Client: How does a small helical binder engage a site that mixes exposed tryptophans, a hydrophobic loop and charges of both signs? The target is a metazoan NADAR domain-containing protein: MAQADDASCPAESKGSSLEQAKKNFEFFWRKDSPFSQWHKAKFSVDGQLYNCAEQFMMHQKAVLFGDHAVAEKILTSKDPRAQKSLGRKVKNFDEAAWTGECFNIVKRGNRAKFSQNDSLKSILFATHPRTLVEASPVDTIWGIGLSEDNPLAWDRSTWQGKNLLGLALTEVRDELMGEEQLQV

The starting minibinder has 68 residues: QSAEELAEARRKFDEFLGRVERFARDQVRRRSDRRELERMIRRARRAEGPFPEIRERLLDFVDLLRFQ

In silico complex, binder last:
Amino acid sequence: MAQADDASCPAESKGSSLEQAKKNFEFFWRKDSPFSQWHKAKFSVDGQLYNCAEQFMMHQKAVLFGDHAVAEKILTSKDPRAQKSLGRKVKNFDEAAWTGECFNIVKRGNRAKFSQNDSLKSILFATHPRTLVEASPVDTIWGIGLSEDNPLAWDRSTWQGKNLLGLALTEVRDELMGEEQLQV
Amino acid sequence: QSAEELAEARRKFDEFLGRVERFARDQVRRRSDRRELERMIRRARRAEGPFPEIRERLLDFVDLLRFQ
Repeated sequence: MAQADDASCPAESKGSSLEQAKKNFEFFWRKDSPFSQWHKAKFSVDGQLYNCAEQFMMHQKAVLFGDHAVAEKILTSKDPRAQKSLGRKVKNFDEAAWTGECFNIVKRGNRAKFSQNDSLKSILFATHPRTLVEASPVDTIWGIGLSEDNPLAWDRSTWQGKNLLGLALTEVRDELMGEEQLQV
Repeated sequence: QSAEELAEARRKFDEFLGRVERFARDQVRRRSDRRELERMIRRARRAEGPFPEIRERLLDFVDLLRFQ
């Protein structure tokens, strides 16, 4: 008989339940967070060098839709804002195809970013076992549509967004940690 | 392109604009940046489309502000 993990919690007031929920989440959004797609970090995927996760994401978008001219402009651009702007110009863009691929693309880029930069990897591993959460008040796809200053953000049932960036980072962390445990 | 699909796209876009408006009010500290974002929101409320392009431009400006 498989033993289930002990899930019992002490009886708690509403404030105590909030404090328990805060132990489960690592919020990020704002400034130069290491978890931002715009955070400067050098990494390589399939022999191609990138200067941030946004550059990889926008380059892969251009490649997905066969826009090799835009793909080359993205690779020569140093600025994440310019890289994102170039991504809006990708020809033959198909939203359904992009939606079907973008999570895996963001995961691949972040895996390379964090596995190839030891200081960033240490920062990522230190968040375990919390779920990473992009507390963007405006982004309901990659974030939760709530800022961390909103007390509702600590109640997952109120989230207004999918938190795809937070989930991608959490999966990358757990996969990398699991792989390092197996190497010893 | 049904009228129902267009109305849903408008509703989602208006919800997004409400989020940007609250962000501008609550979290944008520099007054010139806040005024610029509010001007962008006012123009976007009057737009008939394309909503995805307008949304991305607003998100780009929000991203610029939070990266600073």

Consultant: It has to cover nonpolar surface without stranding charged groups. Initially, binder helix 1 meets target W29 and V138, while helix 3 reaches those residues, W38, and a basic helix bearing R81, K84 and R88. Every structure, gain and loss discussed here is a computational estimate, not a measurement.

Client: What does Q27F+D63E do?

Consultant: It ranks better and becomes the incumbent, the design that subsequent substitutions build on. In helix 1, position 27 trades a hydrogen bond with target R30 for packing against S147. In helix 3, E63 still touches target W38 but loses the salt bridge to K84. Neither substitution can be credited alone.

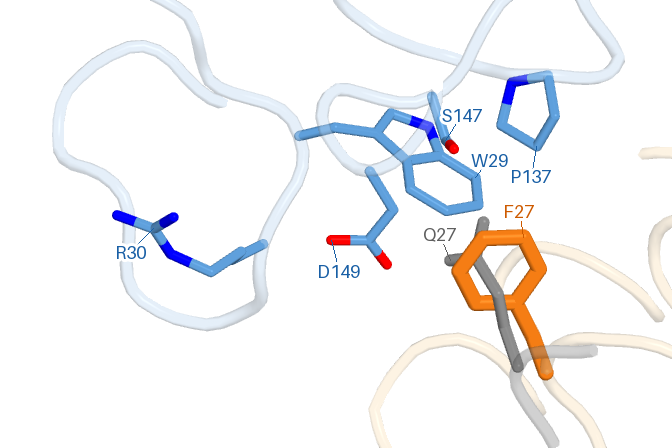
Q27F near target R30 and S147, with the old side chain gray, the new one orange and target residues blue. Dashes in these pictures mark polar contacts in a single prediction; only those that persist from model to model count as bonds in the text.

Client: And F23Y+P52Q+D60N+E63D?

Consultant: That variant ranks far worse, with no reliable placement. Neutralizing D60 removes the charge that pairs with target K84 and R88, a plausible cause, although F23Y also adds a hydroxyl near target W29 and V138.

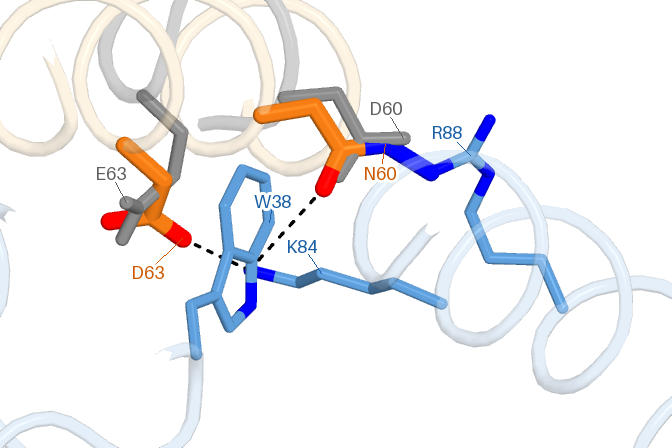
D60N+E63D with target W38, K84 and R88.

Client: What about R30T+A47V+P52S+E63D?

Consultant: The modelled interface deteriorates. Binder loop positions 30 and 47 have no stable contact before or after, and S52 loses a marginal one with target E95. D63 actually recovers its salt bridge to target K84, so the contacts don't explain the decline.

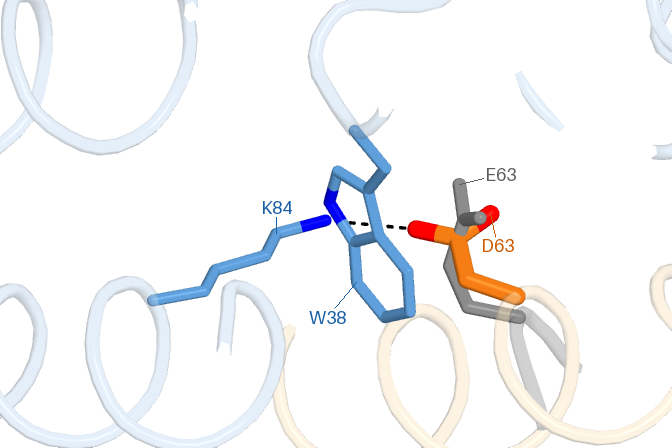
E63D beside target W38 and K84.

Client: How does R19N+F67W fare?

Consultant: It is predicted to be strongly deleterious, and its position on the target is uncertain. In the incumbent, R19 extends from helix 1 along target V138, T140 and Q160 and hydrogen-bonds to the G145 backbone. Asparagine is probably too short for that, though the larger ring at 67 may contribute.

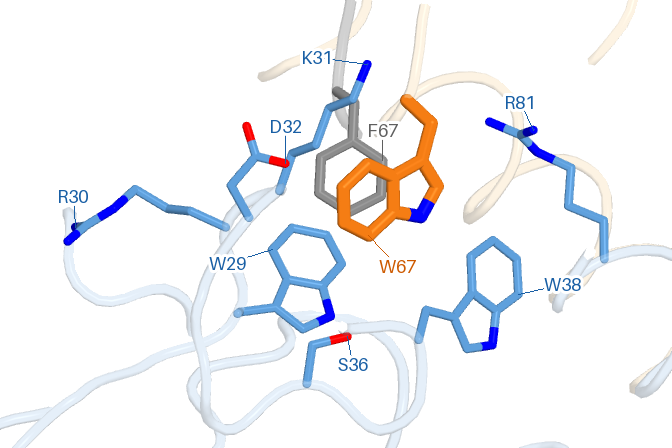
F67W laid onto the earlier pose, near target R30, K31 and W38.

Client: And R19Q+V20S+F27Y+R66L?

Consultant: This is expected to be a much weaker binder, with no dependable pose. It replaces R19, makes a contact with target V138 polar at position 20, and removes the arginine at 66 that lies against target W29 and hydrogen-bonds to its backbone. Any of these could matter.

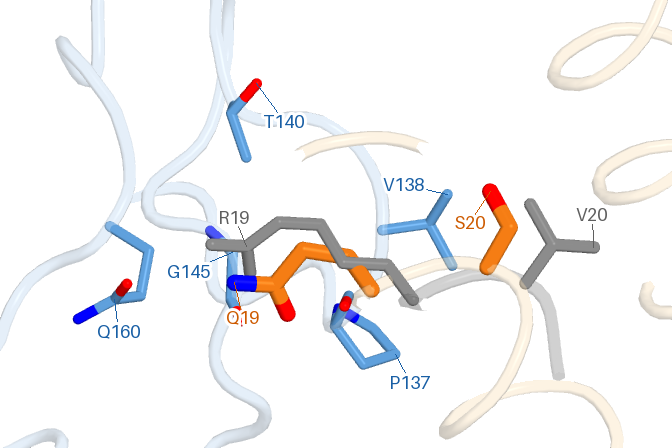
R19Q+V20S with target V138, T140, G145 and Q160.

Client: What happens with R19E+L59A?

Consultant: It ranks far worse. The binder shifts, and E19 only grazes target P137, losing the arginine's contacts. A59 in helix 3 still meets target V138, but offers less hydrophobic surface. Both changes plausibly loosen the hold on this loop.

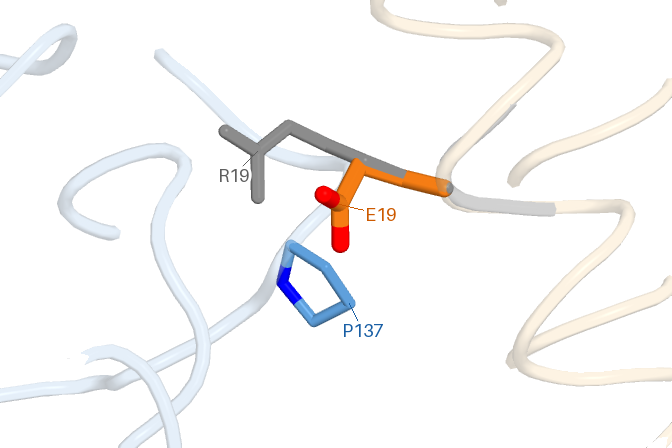
R19E near target P137, with the old binder laid onto the new pose.

Client: How about E56K+D60N, both in helix 3?

Consultant: The modelled interface deteriorates sharply, leaving no trustworthy arrangement. D60 pairs with target K84 and R88 in the incumbent, with E56 nearby. Neutralizing one acid and reversing the other likely replaces attraction with repulsion.

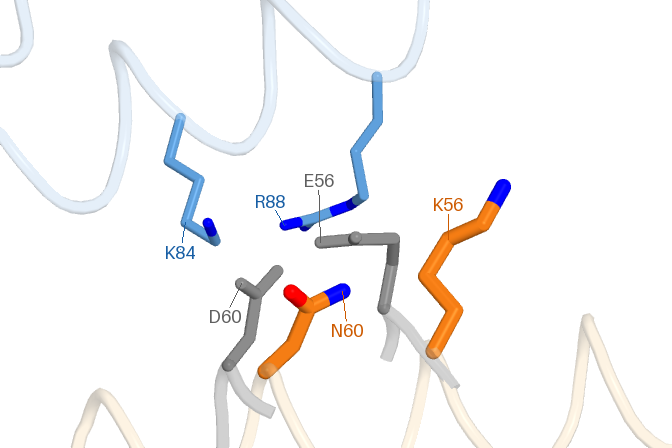
E56K+D60N with target K84 and R88.

Client: And L64Y+F67W, at that helix's end?

Consultant: The pair ranks worse. Y64 rests on target R81, as leucine does. W67 leaves target R30 and K31 for D32, S36, W38 and H39, while binder V62 loses target W29. The larger rings seem to redistribute contact without improving the fit.

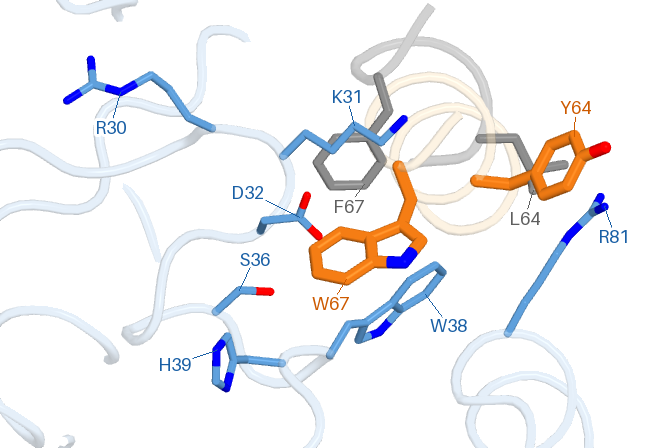
L64Y+F67W among target K31, S36, W38, H39 and R81.

Client: What about D60E+E63D+L64Y+F67W?

Consultant: The modelled interface improves, making this the incumbent. The longer E60 lies along target R81, K84 and S85, forming salt bridges with R81 and R88. The shorter D63 pairs with target K84, and Y64 touches both W38 and R81 there. Because the same aromatic substitutions rank worse alone, the acid changes together make the difference, probably by matching each carboxylate's reach to a basic partner.

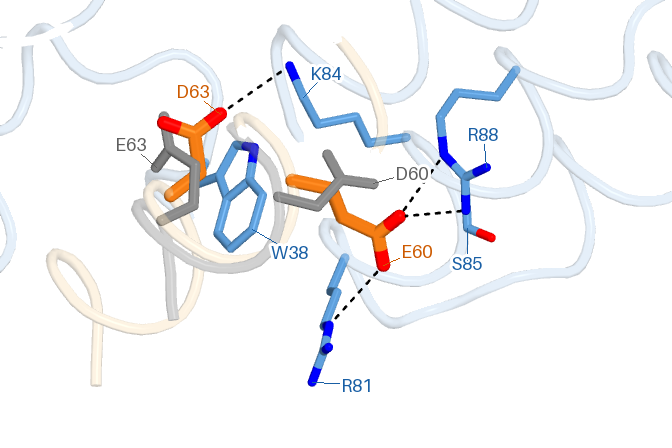
D60E+E63D with target W38, R81, K84, S85 and R88.

Client: What does E56M+F61W+D63V+R66W do?

Consultant: It is predicted to be highly deleterious, with no credible pose. Helix 3 loses acids facing target R88 and K84, plus the arginine against W29. Added hydrophobic bulk apparently cannot replace that polar chemistry.

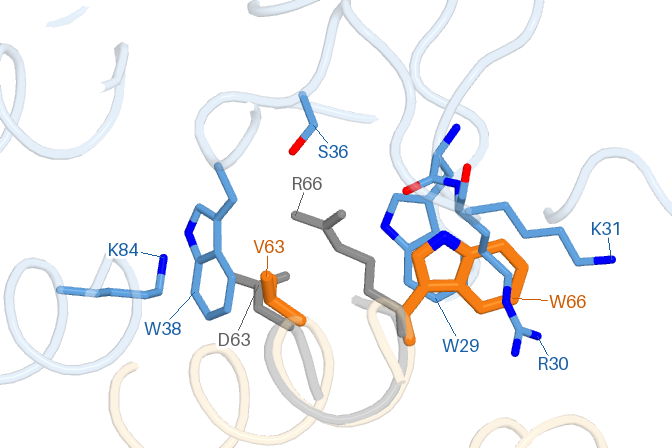
D63V+R66W laid onto the earlier pose, near target W29, W38 and K84.

Client: And F23Y+L59F?

Consultant: A much weaker binder is expected. Y23 keeps target W29 and V138, and F59 keeps V138 while adding D139, but binder Y64 loses target W38. Crowding or a poorly accommodated hydroxyl is possible; the contacts alone don't explain so large a drop.

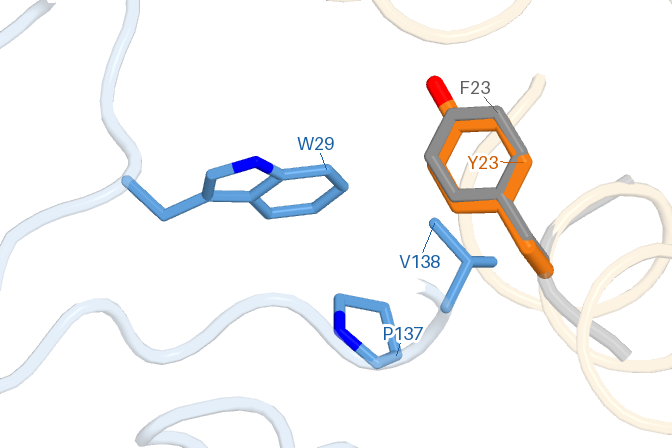
F23Y beside target W29, P137 and V138.

Client: How does F23N+R55Q compare?

Consultant: It ranks far worse. N23 leaves target W29 and V138 and hydrogen-bonds to the P137 and G145 backbones as the binder shifts. In helix 3, Q55 loses the salt bridge to target D139. The new hydrogen bonds apparently cannot repay the lost aromatic packing and charge pairing.

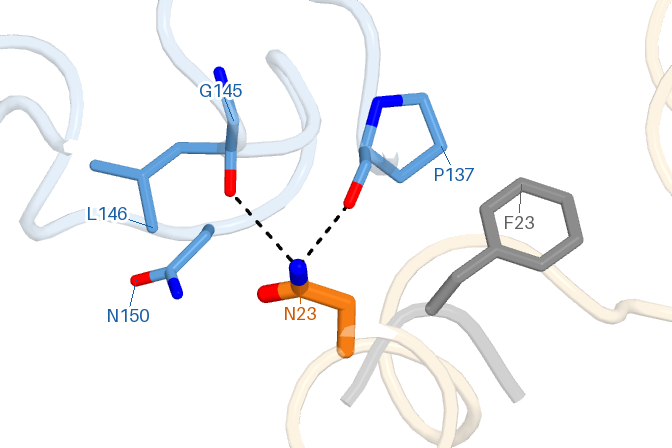
F23N near target P137 and G145, with the old binder laid onto the new pose.

Client: What about R57E+W67F?

Consultant: This is predicted to be beneficial and becomes the incumbent. Position 57 in helix 3 still touches target R88, but no longer brings a positive charge beside it, presumably relieving repulsion. F67 settles against target K31, D32 and W38. Binder E56 also gains a salt bridge to target K84, and R66 a backbone hydrogen bond to target K31. The two substitutions' contributions can't be separated.

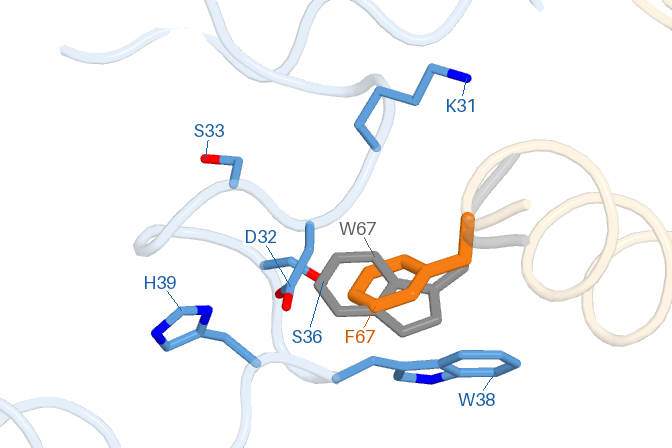
W67F among target K31, D32, S36, W38 and H39.

Client: And R55H+Y64D?

Consultant: The modelled interface deteriorates greatly. H55 loses target D139 and I141. D64 gains a salt bridge to target R81 but gives up W38, and binder E60 loses its own bridge to R81. The new acid may simply compete for an occupied partner.

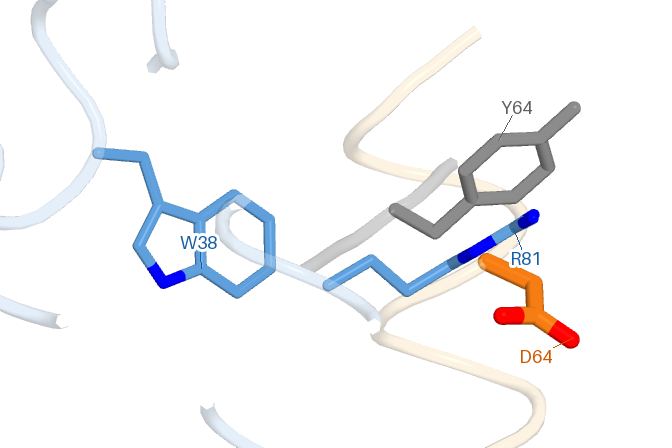
Y64D with target W38 and R81.

Client: What happens with F27Q+P52E+E60D+Y64L?

Consultant: It ranks far below the incumbent. Q27 hydrogen-bonds to target S147 in place of ring packing, and E52 loses contact with target E95, perhaps through repulsion. D60 pairs with target K84 and R88 but no longer reaches R81, and L64 loses target W38. The cost may be cumulative.

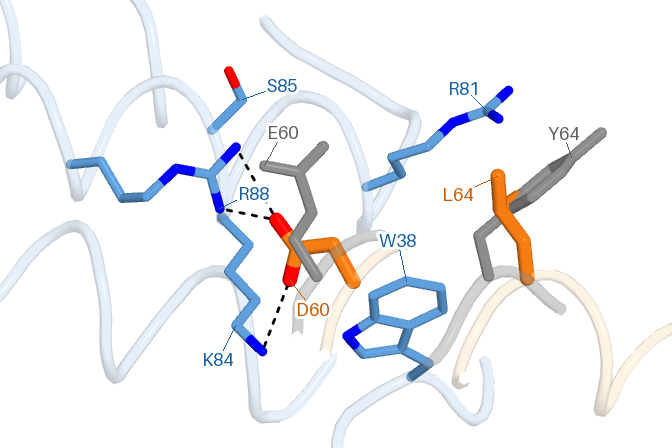
E60D+Y64L with target W38, R81, K84 and R88.

Client: How about R19H+E57K+L59A+F61Y?

Consultant: Expect a much weaker binder; no convincing pose emerges. K57 restores positive charge at a position facing target R88, while H19 and A59 shorten side chains that cover target V138. Either change in chemistry could be responsible.

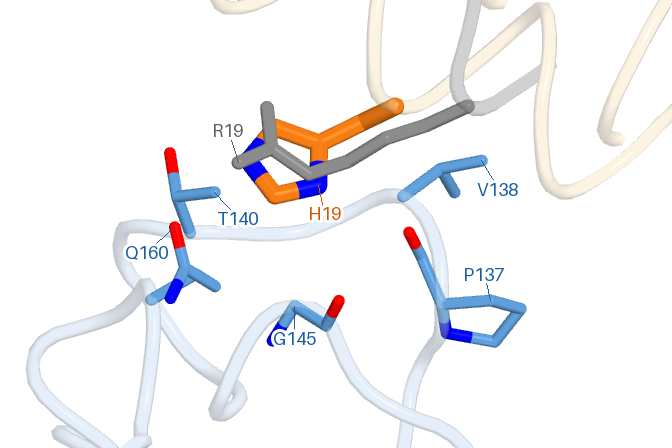
R19H with target V138, T140 and G145.

Client: And A47R+I54A+R55E+E60D?

Consultant: That is predicted to be strongly deleterious. E55 loses target D139 and I141, consistent with repulsion between acids, and D60 retains only the salt bridge to target R88. Binder positions 47 and 54 make no lasting target contact, though indirect effects are possible.

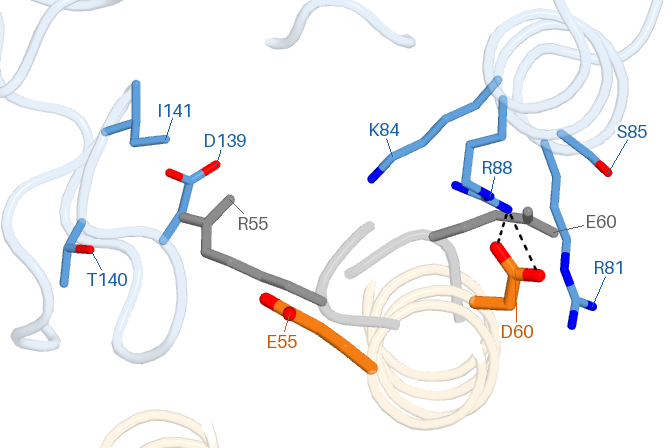
R55E+E60D with target R81, K84, R88, D139 and I141.

Client: Which design comes out best overall?

Consultant: The incumbent established by R57E+W67F, which ranks far better than the start. Positions 63 and 67 are back to their original residues, leaving Q27F+R57E+D60E+L64Y: QSAEELAEARRKFDEFLGRVERFARDFVRRRSDRRELERMIRRARRAEGPFPEIREELLEFVDYLRFQ

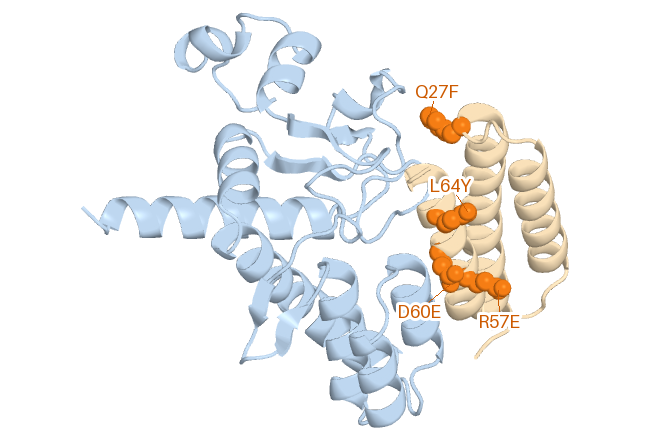
The final complex, with the target pale blue, the binder pale orange and side chains that differ from the start as orange spheres.

Client: So what does this target want from a binder?

Consultant: The predictions favor an acidic face on helix 3 opposite target R81, K84 and R88: glutamates at 56, 57 and 60, and aspartate at 63. They favor arginine at 19 along target V138 and T140, at 55 against target D139, and at 66 beside target W29. Binder V20, F23, L59 and V62 supply nonpolar cover for target V138 and W29, F27 meets target R30 and S147, and Y64 and F67 flank target W38.

They disfavor variants that neutralize or reverse those acids, shorten E60, replace those arginines, add polarity at 23, resize L59 or put an acid at 64. Since the substitutions come in groups, this overall pattern is better supported than the preference at any single position.